# Side-chain replacements in a nanobody against an Actinomycetes peptidase

The target is a peptidase from Actinomycetes, possibly a single domain of it: MIDSRQRLFLGSAGLGALPGWMSALPDVPRRAVLVPTAANPLADAPFVLRAVEVLESAGSRVGVLDLECARATQVERALREAELVFVTGGYAMFLLEHVRRTGFDQIVSDAVRGGSLSYAGISAGAALAGPDLEHLRDADDPGTVASSRGLGLVPFVVLAHRDRGRAARHDRLAAEHGDPSRFVSLSDDQAVAVTGTAWELLSSP

The starting nanobody, numbered sequentially like the target and not by an antibody scheme: QVQLQESGGGLVQAGGSLRLSCAASGSFDYSYRLTWYRQAPGKQREWVATMLTPKRTLYASSVEGRFTLSRDNAKNTVYLQMNSLKPEDTAVYYCNLNVAFEDYWGQGTQVTVSS

Computed backbone of the complex, before any changes:
């Protein structure tokens, strides 16, 4: 059974393990698309430029692709030209709205499963790779979606920022859903590296 | 295929203002990131400000509160409004535009702030 083409880096906040993960990919990415869209409604999001800087220092040329402003044909071209897509944190439902509107979801899912594109995501961007983002809905999230389904690339939902006072909530969600493997709760210095259907926990300060 | 033209530099007394323009010509499909750098004689090029997206602007601490980026989409032009100028702001200012993984540079515009 051949099933191990996809590569994902799914983190809570810290990018410390990202460069090492990138260098260990079958082809080190020369072109990376950064999607900052989830952060657009935030007044201050210094982590967006920081992510650009980390990707560049790791050897990628970075194209910033804002799904709020992009047309579907622009998204398709950018993703066809890249070896890595990095999705930042922010508002999960706002991200999903534009992911669907632009067709980003279909293009990325196909390319990542096929192995032509690697995926990195932080916080909302990490959760996007999973089956459903409903548990990331904030009251002040401006996004409007008919469905909270994610990309479905992994069978679990990353719950970020465990060490920001969220541990009890994360543990309750896992207990209430009856399948403890449905959620992967990460402190800010942690990430998950996915190869095909297998994954491992990384320290990512 | 993209060409950048900076303008708006000049000589101004300390406390004064200037507005720099970076006008882009040509066709580009997606993604732009526009960054202003500056370089004084004998110094390393210094980051000043970035319009990372139409919704996200960032500033170096040395200029925050005094410099403001803005954009005129109809003219494909990004502006750097520089207020409360100081002698240490004296430099050649360069714009850099990143489009579809390619970087484009202007030739620079001189800003001189006299005491």
């Amino acid at each position: 059974m051949i099933d191990s083409r996809q590569r994902l880096f799914l983190g809570s906040a810290g990018l410390g393990a990202l460069p090492g993960w990138m260098s260990a990919l079958p082809d080190v990415p020369r072109r990376a698309v950064l999607v900052p869209t989830a952060a657009n409604p935030l007044a201050d999001a210094p982590f967006v430029l920081r992510a650009v800087e980390v990707l560049e220092s790791a050897g990628s040329r970075v194209g910033v692709l804002d799904l709020e402003c992009a047309r579907a044909t622009q998204v398709e071209r950018a993703l066809r030209e890249a070896e890595l897509v990095f999705v930042t944190g922010g508002y999960a439902m706002f991200l999903l709205e534009h992911v669907r509107r632009t067709g980003f979801d279909q293009i990325v899912s196909d390319a990542v499963r096929g192995g032509s594109l690697s995926y990195a995501g932080i916080s909302a961007g990490a959760a996007l790779a999973g089956p459903d983002l409903e548990h990331l809905r904030d009251a002040d999230d401006p996004g409007t979606v008919a469905s909270s389904r994610g990309l479905g690339l992994v069978p679990f939902v990353v719950l970020a920022h465990r060490d920001r006072g969220r541990a009890a909530r994360h543990d309750r969600l896992a207990a209430e859903h009856g399948d403890p493997s449905r959620f992967v709760s990460l402190s800010d210095d942690q990430a998950v590296a996915v190869t095909g259907t297998a994954w491992e926990l990384l320290s990512s300060p | 295929q993209v060409q950048l033209q900076e303008s708006g530099g000049g000589l101004v007394q300390a406390g004064g203002s200037l507005r720099l323009s970076c006008a882009a010509s040509g066709s580009f499909d997606y993604s732009y990131r526009l960054t202003w750098y500056r370089q004084a004689p004998g110094k390393q090029r210094e980051w000043v400000a970035t319009m990372l997206t139409p919704k996200r602007t960032l500033y170096a601490s040395s200029v925050e509160g005094r410099f403001t980026l803005s954009r005129d989409n109809a003219k494909n032009t990004v502006y750097l409004q520089m207020n409360s100028l100081k002698p240490e702001d004296t430099a050649v200012y360069y714009c850099n535009l990143n489009v579809a993984f390619e970087d484009y540079w202007g030739q620079g515009t001189q800003v001189t702030v006299s005491s």

All structures and outcomes here are computed predictions, and none has been tested by experiment.

1. R56H replaces an arginine in the binder's CDR2 that hydrogen bonds to the backbone of target A39 and L42. Per the model, R56H probably does not alter affinity for the target, and the starting design remains the running best. The histidine lies against target P36, A39 and V48 and hydrogen bonds to N40, while binder D29 gains a salt bridge to target R71. A polar link to the same stretch of the target survives, which may explain the even trade.

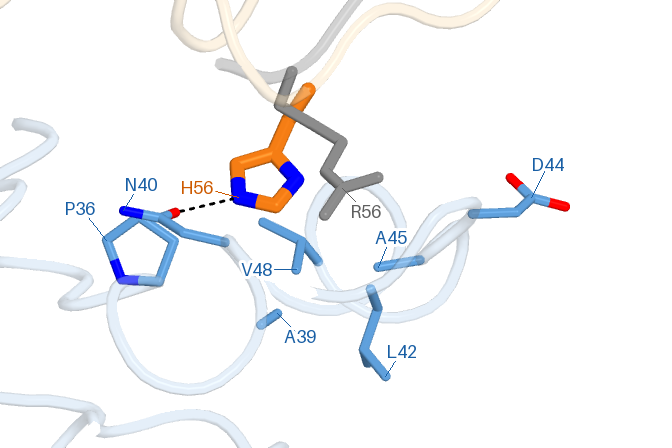
R56H near target A39, N40 and L42, with the old side chain in gray, the new one in orange and target residues in blue. Each close-up shows one of several predicted models, with close polar atoms joined by dashes; the text follows the consensus of the predictions, so the two can differ.

2. S31P/L52A changes two binder loops. In CDR1, S31 hydrogen bonds to the backbone of target V64, and in CDR2, L52 rests on target V48 and L49. Judged against the running best, this variant's predicted hold on the target is looser, so neither replacement is kept. The proline meets target L65 but cannot donate a hydrogen bond, and the alanine only grazes V64. Either the lost bond or the lost nonpolar bulk could be responsible.

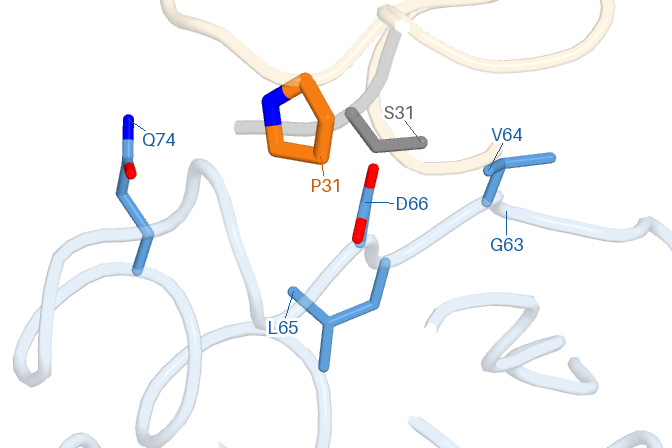
S31P beside target V64 and L65.

3. R56Y puts tyrosine in place of the binder arginine that bonds to the backbone of target A39 and L42. In this variant, the modelled interaction is greatly weakened, and the arginine stays. The tyrosine settles on target A45, V48 and L49 without making a hydrogen bond. Binder K55 picks up a bond to the L42 backbone, but binder L52 loses target V48 and binder F101 loses target V62. Unlike histidine, the larger ring seems to give up this position's polar anchoring and to crowd its neighbor L52.

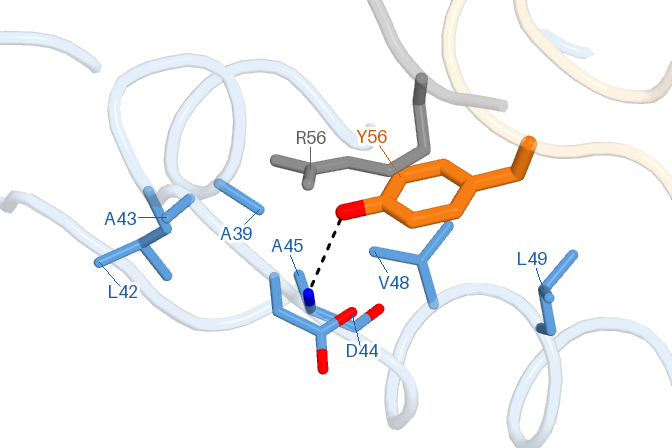
R56Y among target L42, A45, V48 and L49.

4. S31L exchanges the binder serine, with its hydrogen bond to the backbone of target V64, for leucine. According to the model, S31L probably boosts affinity, and this variant becomes the running best. The leucine fits against target L65 and A78, taking over the A78 contact from binder Y30. Binder R33 also gains a bond to the backbone of target V62, and binder P54 reaches target C69. A longer side chain apparently fills space that serine leaves open, and that outweighs the lost bond.

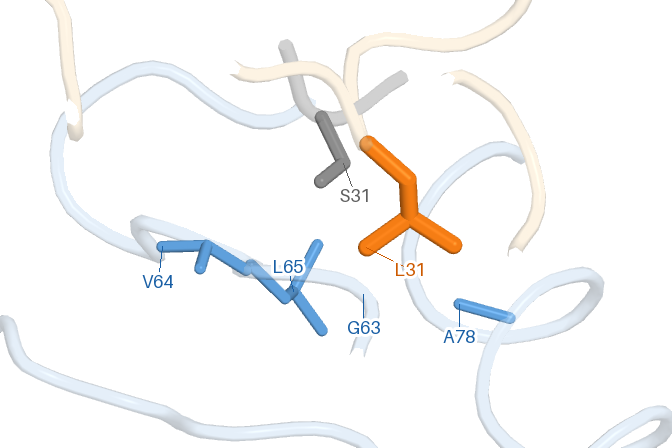
S31L with target V64, L65 and A78.

5. F101N alters the binder's CDR3, where F101 lies across target strand residues R31, V33, R61, V62 and G63 and hydrogen bonds to R61 through its own backbone. Compared with the running best, the variant's computed grip is looser, and it is set aside. The asparagine makes only glancing contact with target R31, R61 and E81. The backbone bond is gone, as is the salt bridge from binder E102 to target R61. A small polar group probably cannot cover the broad surface that the ring occupies.

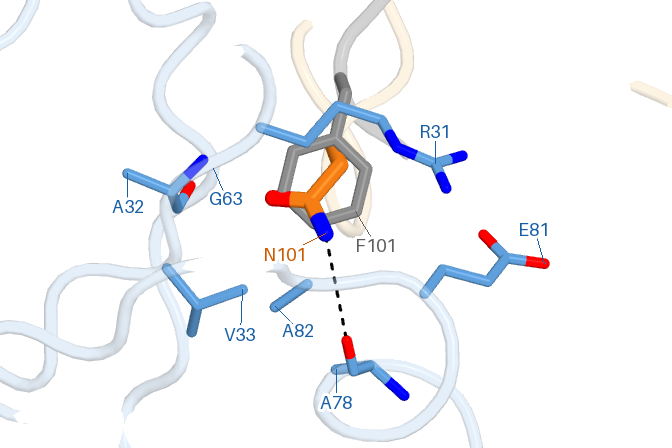
F101N near target R31, V33, G63 and E81.

6. F101I places a branched, nonpolar side chain where the binder's phenylalanine spans those same target strands. In this variant, the predicted interaction is weakened, so F101 remains. The isoleucine keeps the backbone bond to target R61, but its side chain reaches only target R31, and binder E102 again loses its salt bridge. Together with F101N, this suggests that nonpolar character is not enough and that the site needs the breadth of an aromatic ring.

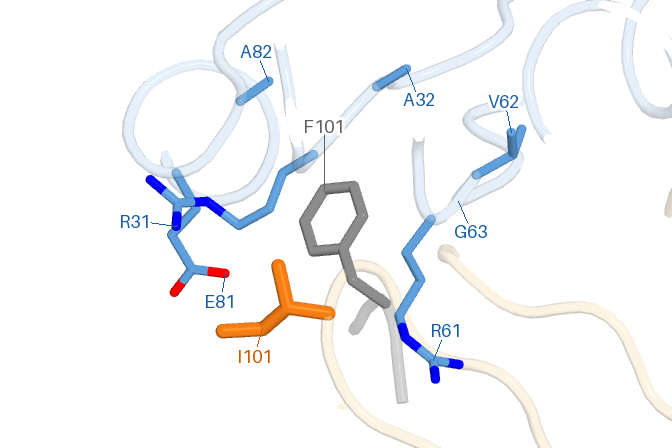
F101I near target R31, R61, V62 and G63.

7. R33D reverses the charge of a CDR1 residue that forms a salt bridge with target E56 and hydrogen bonds to the backbone of target V62. Per the model, R33D probably lowers affinity, and it is not carried forward. The aspartate just brushes target V64. Binder L52 also loses target V48, and binder E102 loses its bridge to target R61. Aspartate is likely too short to replace the arginine's bonds, and its negative charge is a poor match for E56.

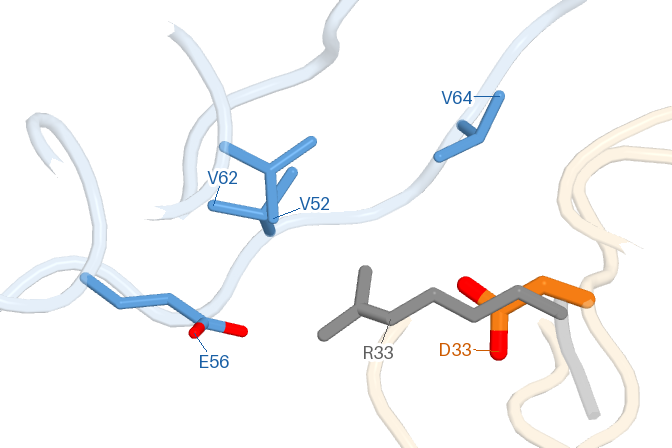
R33D with target E56, V62 and V64.

8. L58F enlarges a CDR2 residue whose only target contact is L49. Judged against the running best, this variant's predicted hold is firmer, and the new running best carries S31L/L58F. The phenylalanine keeps L49 and extends to target A45 and P46, although binder P54 loses target C69. These residues form a nonpolar patch at the start of a target helix, which a flat ring plausibly covers more fully than leucine can.

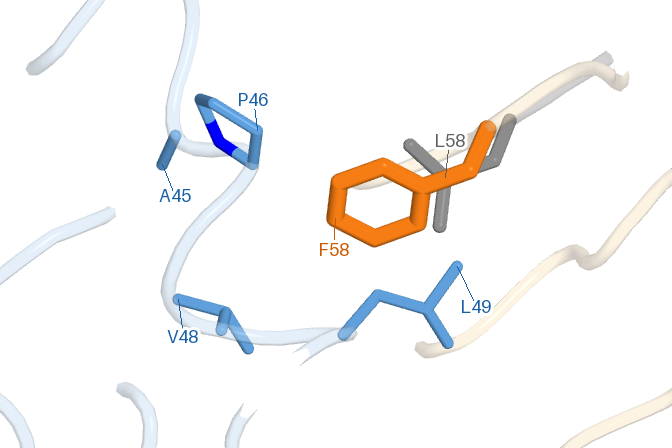
L58F beside target A45, P46 and L49.

9. K55R swaps one positive side chain for another in CDR2, where the lysine leans on target E68 and forms a salt bridge with it. In this variant, the modelled interaction is preserved, and the running best keeps its lysine. The arginine makes the same bridge, and binder E102 gains one to target R31. Either basic residue appears to serve E68 about equally well.

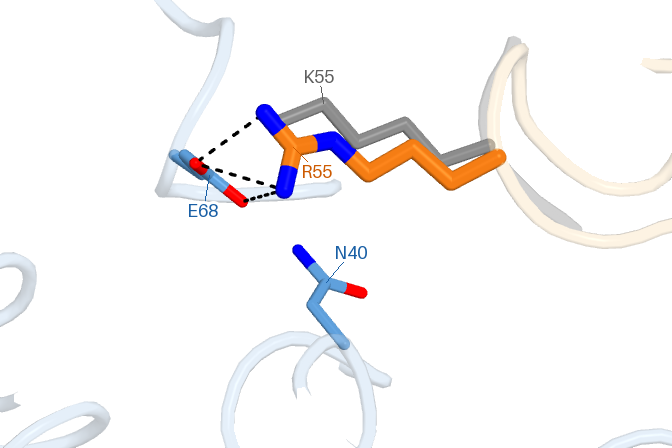
K55R near target N40 and E68.

10. Y30W/L52Y enlarges two binder residues: Y30 in CDR1, which lies against target R77, and L52, which now sits on target V48 and V64. The model indicates that the pair probably lowers affinity sharply, and both are dropped. The tryptophan finds no stable contact with the target. The new tyrosine keeps V48 and V64 and adds target P36, but binder R56 loses a bond to the backbone of target A43. Lost contact at position 30 and crowding at position 52 are both plausible causes, and this variant cannot separate them.

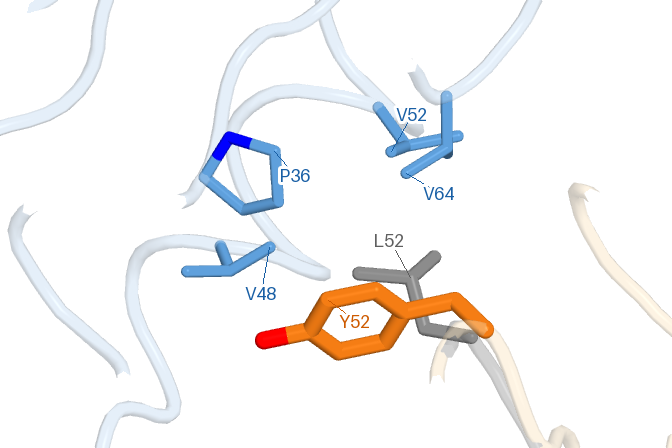
L52Y among target P36, V48, V52 and V64.

11. Y30H/F58L replaces the binder tyrosine next to target R77 and returns position 58, whose ring covers target A45, P46 and L49, to leucine. Against the running best, the variant's computed hold is much looser, so neither replacement is retained. The histidine makes only slight contact with target Q74, and the leucine reaches just L49. Undoing L58F presumably accounts for part of the drop. Its size hints that losing Y30 also matters, though Y30H is never tested alone.

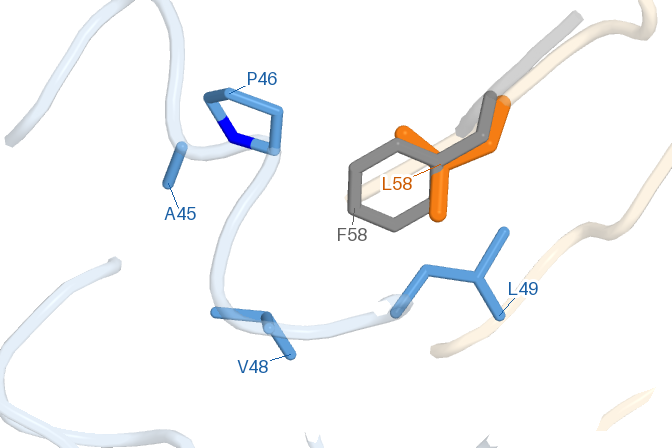
F58L beside target A45, P46 and L49.

12. R33Y/F58H changes the binder arginine that bonds to target E56 and the V62 backbone, along with the phenylalanine over target A45, P46 and L49. In this variant, the predicted interaction is preserved, and the running best is unchanged. The tyrosine hydrogen bonds to E56 and lies against V62 and V64, while the histidine keeps P46 and L49 but not A45. Binder T50 and L52 also reach target L49, though L52 leaves V64. The two replacements could each be neutral, or their effects could cancel.

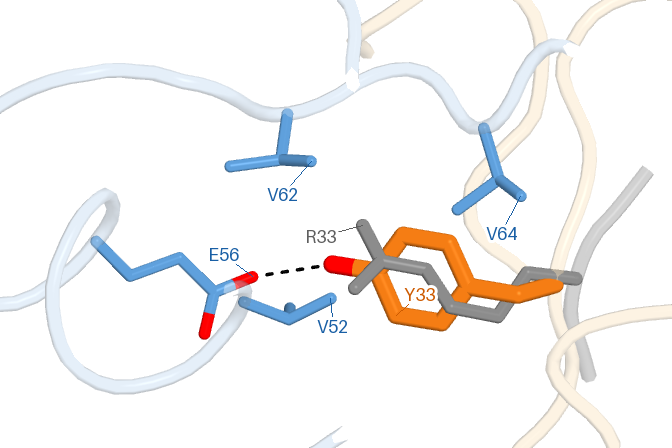
R33Y with target E56, V62 and V64.

13. F58H is now made alone, again replacing the binder ring that covers target A45, P46 and L49. Per the model, F58H probably lowers affinity, and F58 stays. Here the histidine touches only L49, so a smaller, more polar ring seems ill suited to this nonpolar patch. Because R33Y/F58H comes out level with the running best, R33Y likely makes up for the loss in that pair.

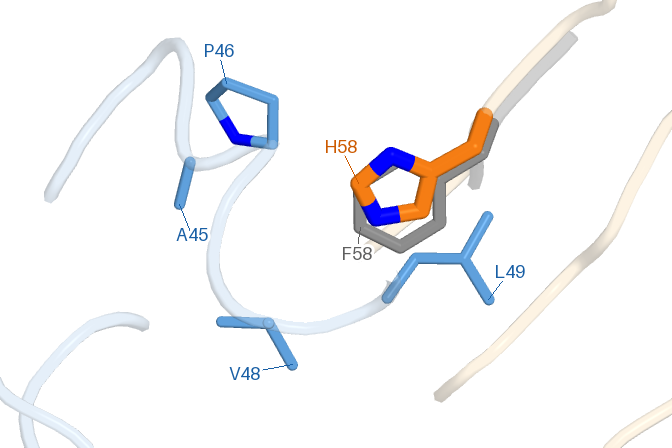
F58H beside target A45, P46 and L49.

14. L31H replaces the binder leucine, which in the model of the current running best only skims target V64 and Q74. This variant's predicted hold is neither firmer nor looser, and L31 is kept. The histidine lies along target D66, C69 and A70 and hydrogen bonds to the D66 backbone. These added contacts bring no gain, and the structure does not show why. Since histidine matches leucine, size may matter more than nonpolar character at this position.

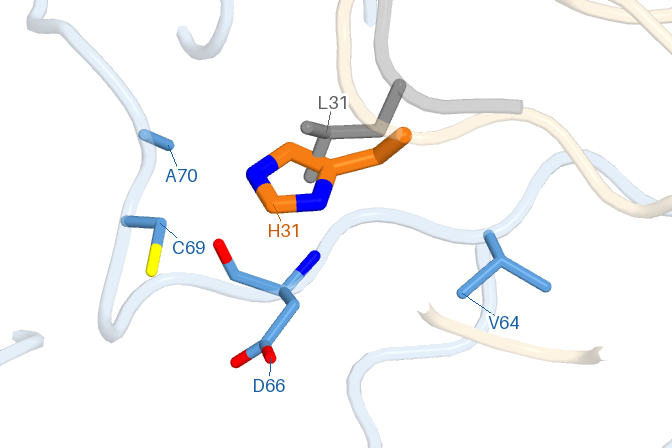
L31H near target D66, C69 and A70.

15. R33Y/F101W replaces the binder arginine bonded to target E56 and the V62 backbone, and the phenylalanine that spans target R31, V33, R61, V62 and G63. In this variant, the modelled interaction is strengthened, and both replacements enter the running best. The tyrosine hydrogen bonds to E56 and rests on V64. The tryptophan keeps the phenylalanine's contacts, extends to target E81 and A82, and hydrogen bonds to the backbone of target A32 and R61. Binder L52 gains target V52, while binder K55 loses its bridge to target E68. A broader ring with a hydrogen bond donor plausibly suits these strands, but R33Y also looks helpful from the F58H comparison, so the gain cannot be assigned to either one.

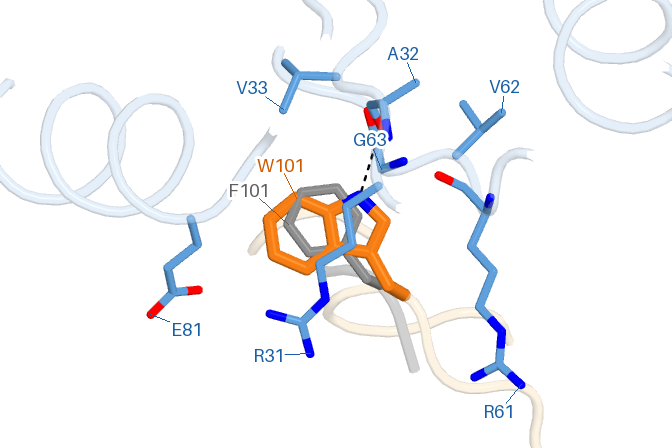
F101W against target R31, A32, V33, R61, V62, G63 and E81.

The best design overall carries S31L/R33Y/L58F/F101W. It is predicted to bind far better than the starting nanobody, and its interface is modelled with confidence. Its sequence is: QVQLQESGGGLVQAGGSLRLSCAASGSFDYLYYLTWYRQAPGKQREWVATMLTPKRTFYASSVEGRFTLSRDNAKNTVYLQMNSLKPEDTAVYYCNLNVAWEDYWGQGTQVTVSS

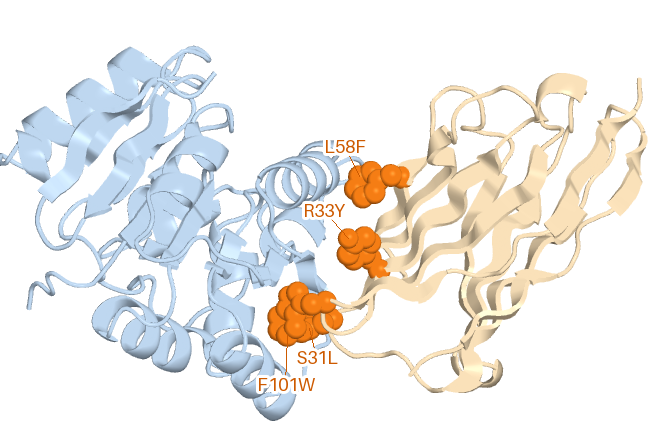
The final complex, with the target in pale blue, the binder in pale orange and the side chains that differ from the start as orange spheres.

Against this target, the predictions favor aromatic side chains at two main anchors. Binder position 101 needs a broad ring, tryptophan in the best design, across the target strands carrying R31 to V33 and R61 to G63. Binder position 58 does best with phenylalanine over target A45, P46 and L49. In CDR1, the predictions favor leucine or histidine over serine at position 31, and at position 33 a tyrosine or arginine long enough to bond with target E56.

The predictions also favor keeping arginine or histidine at binder position 56, where it can hydrogen bond to the target segment from A39 to A43. Binder Y30, on the target helix bearing Q74, R77 and A78, and binder L52, among target V48, V52 and V64, are best left in place, although both are changed only in paired replacements. Position 55 accepts lysine or arginine, and the best design does without its salt bridge. The choices to avoid are asparagine or isoleucine at 101, leucine or histidine at 58, aspartate at 33 and, especially, tyrosine at 56.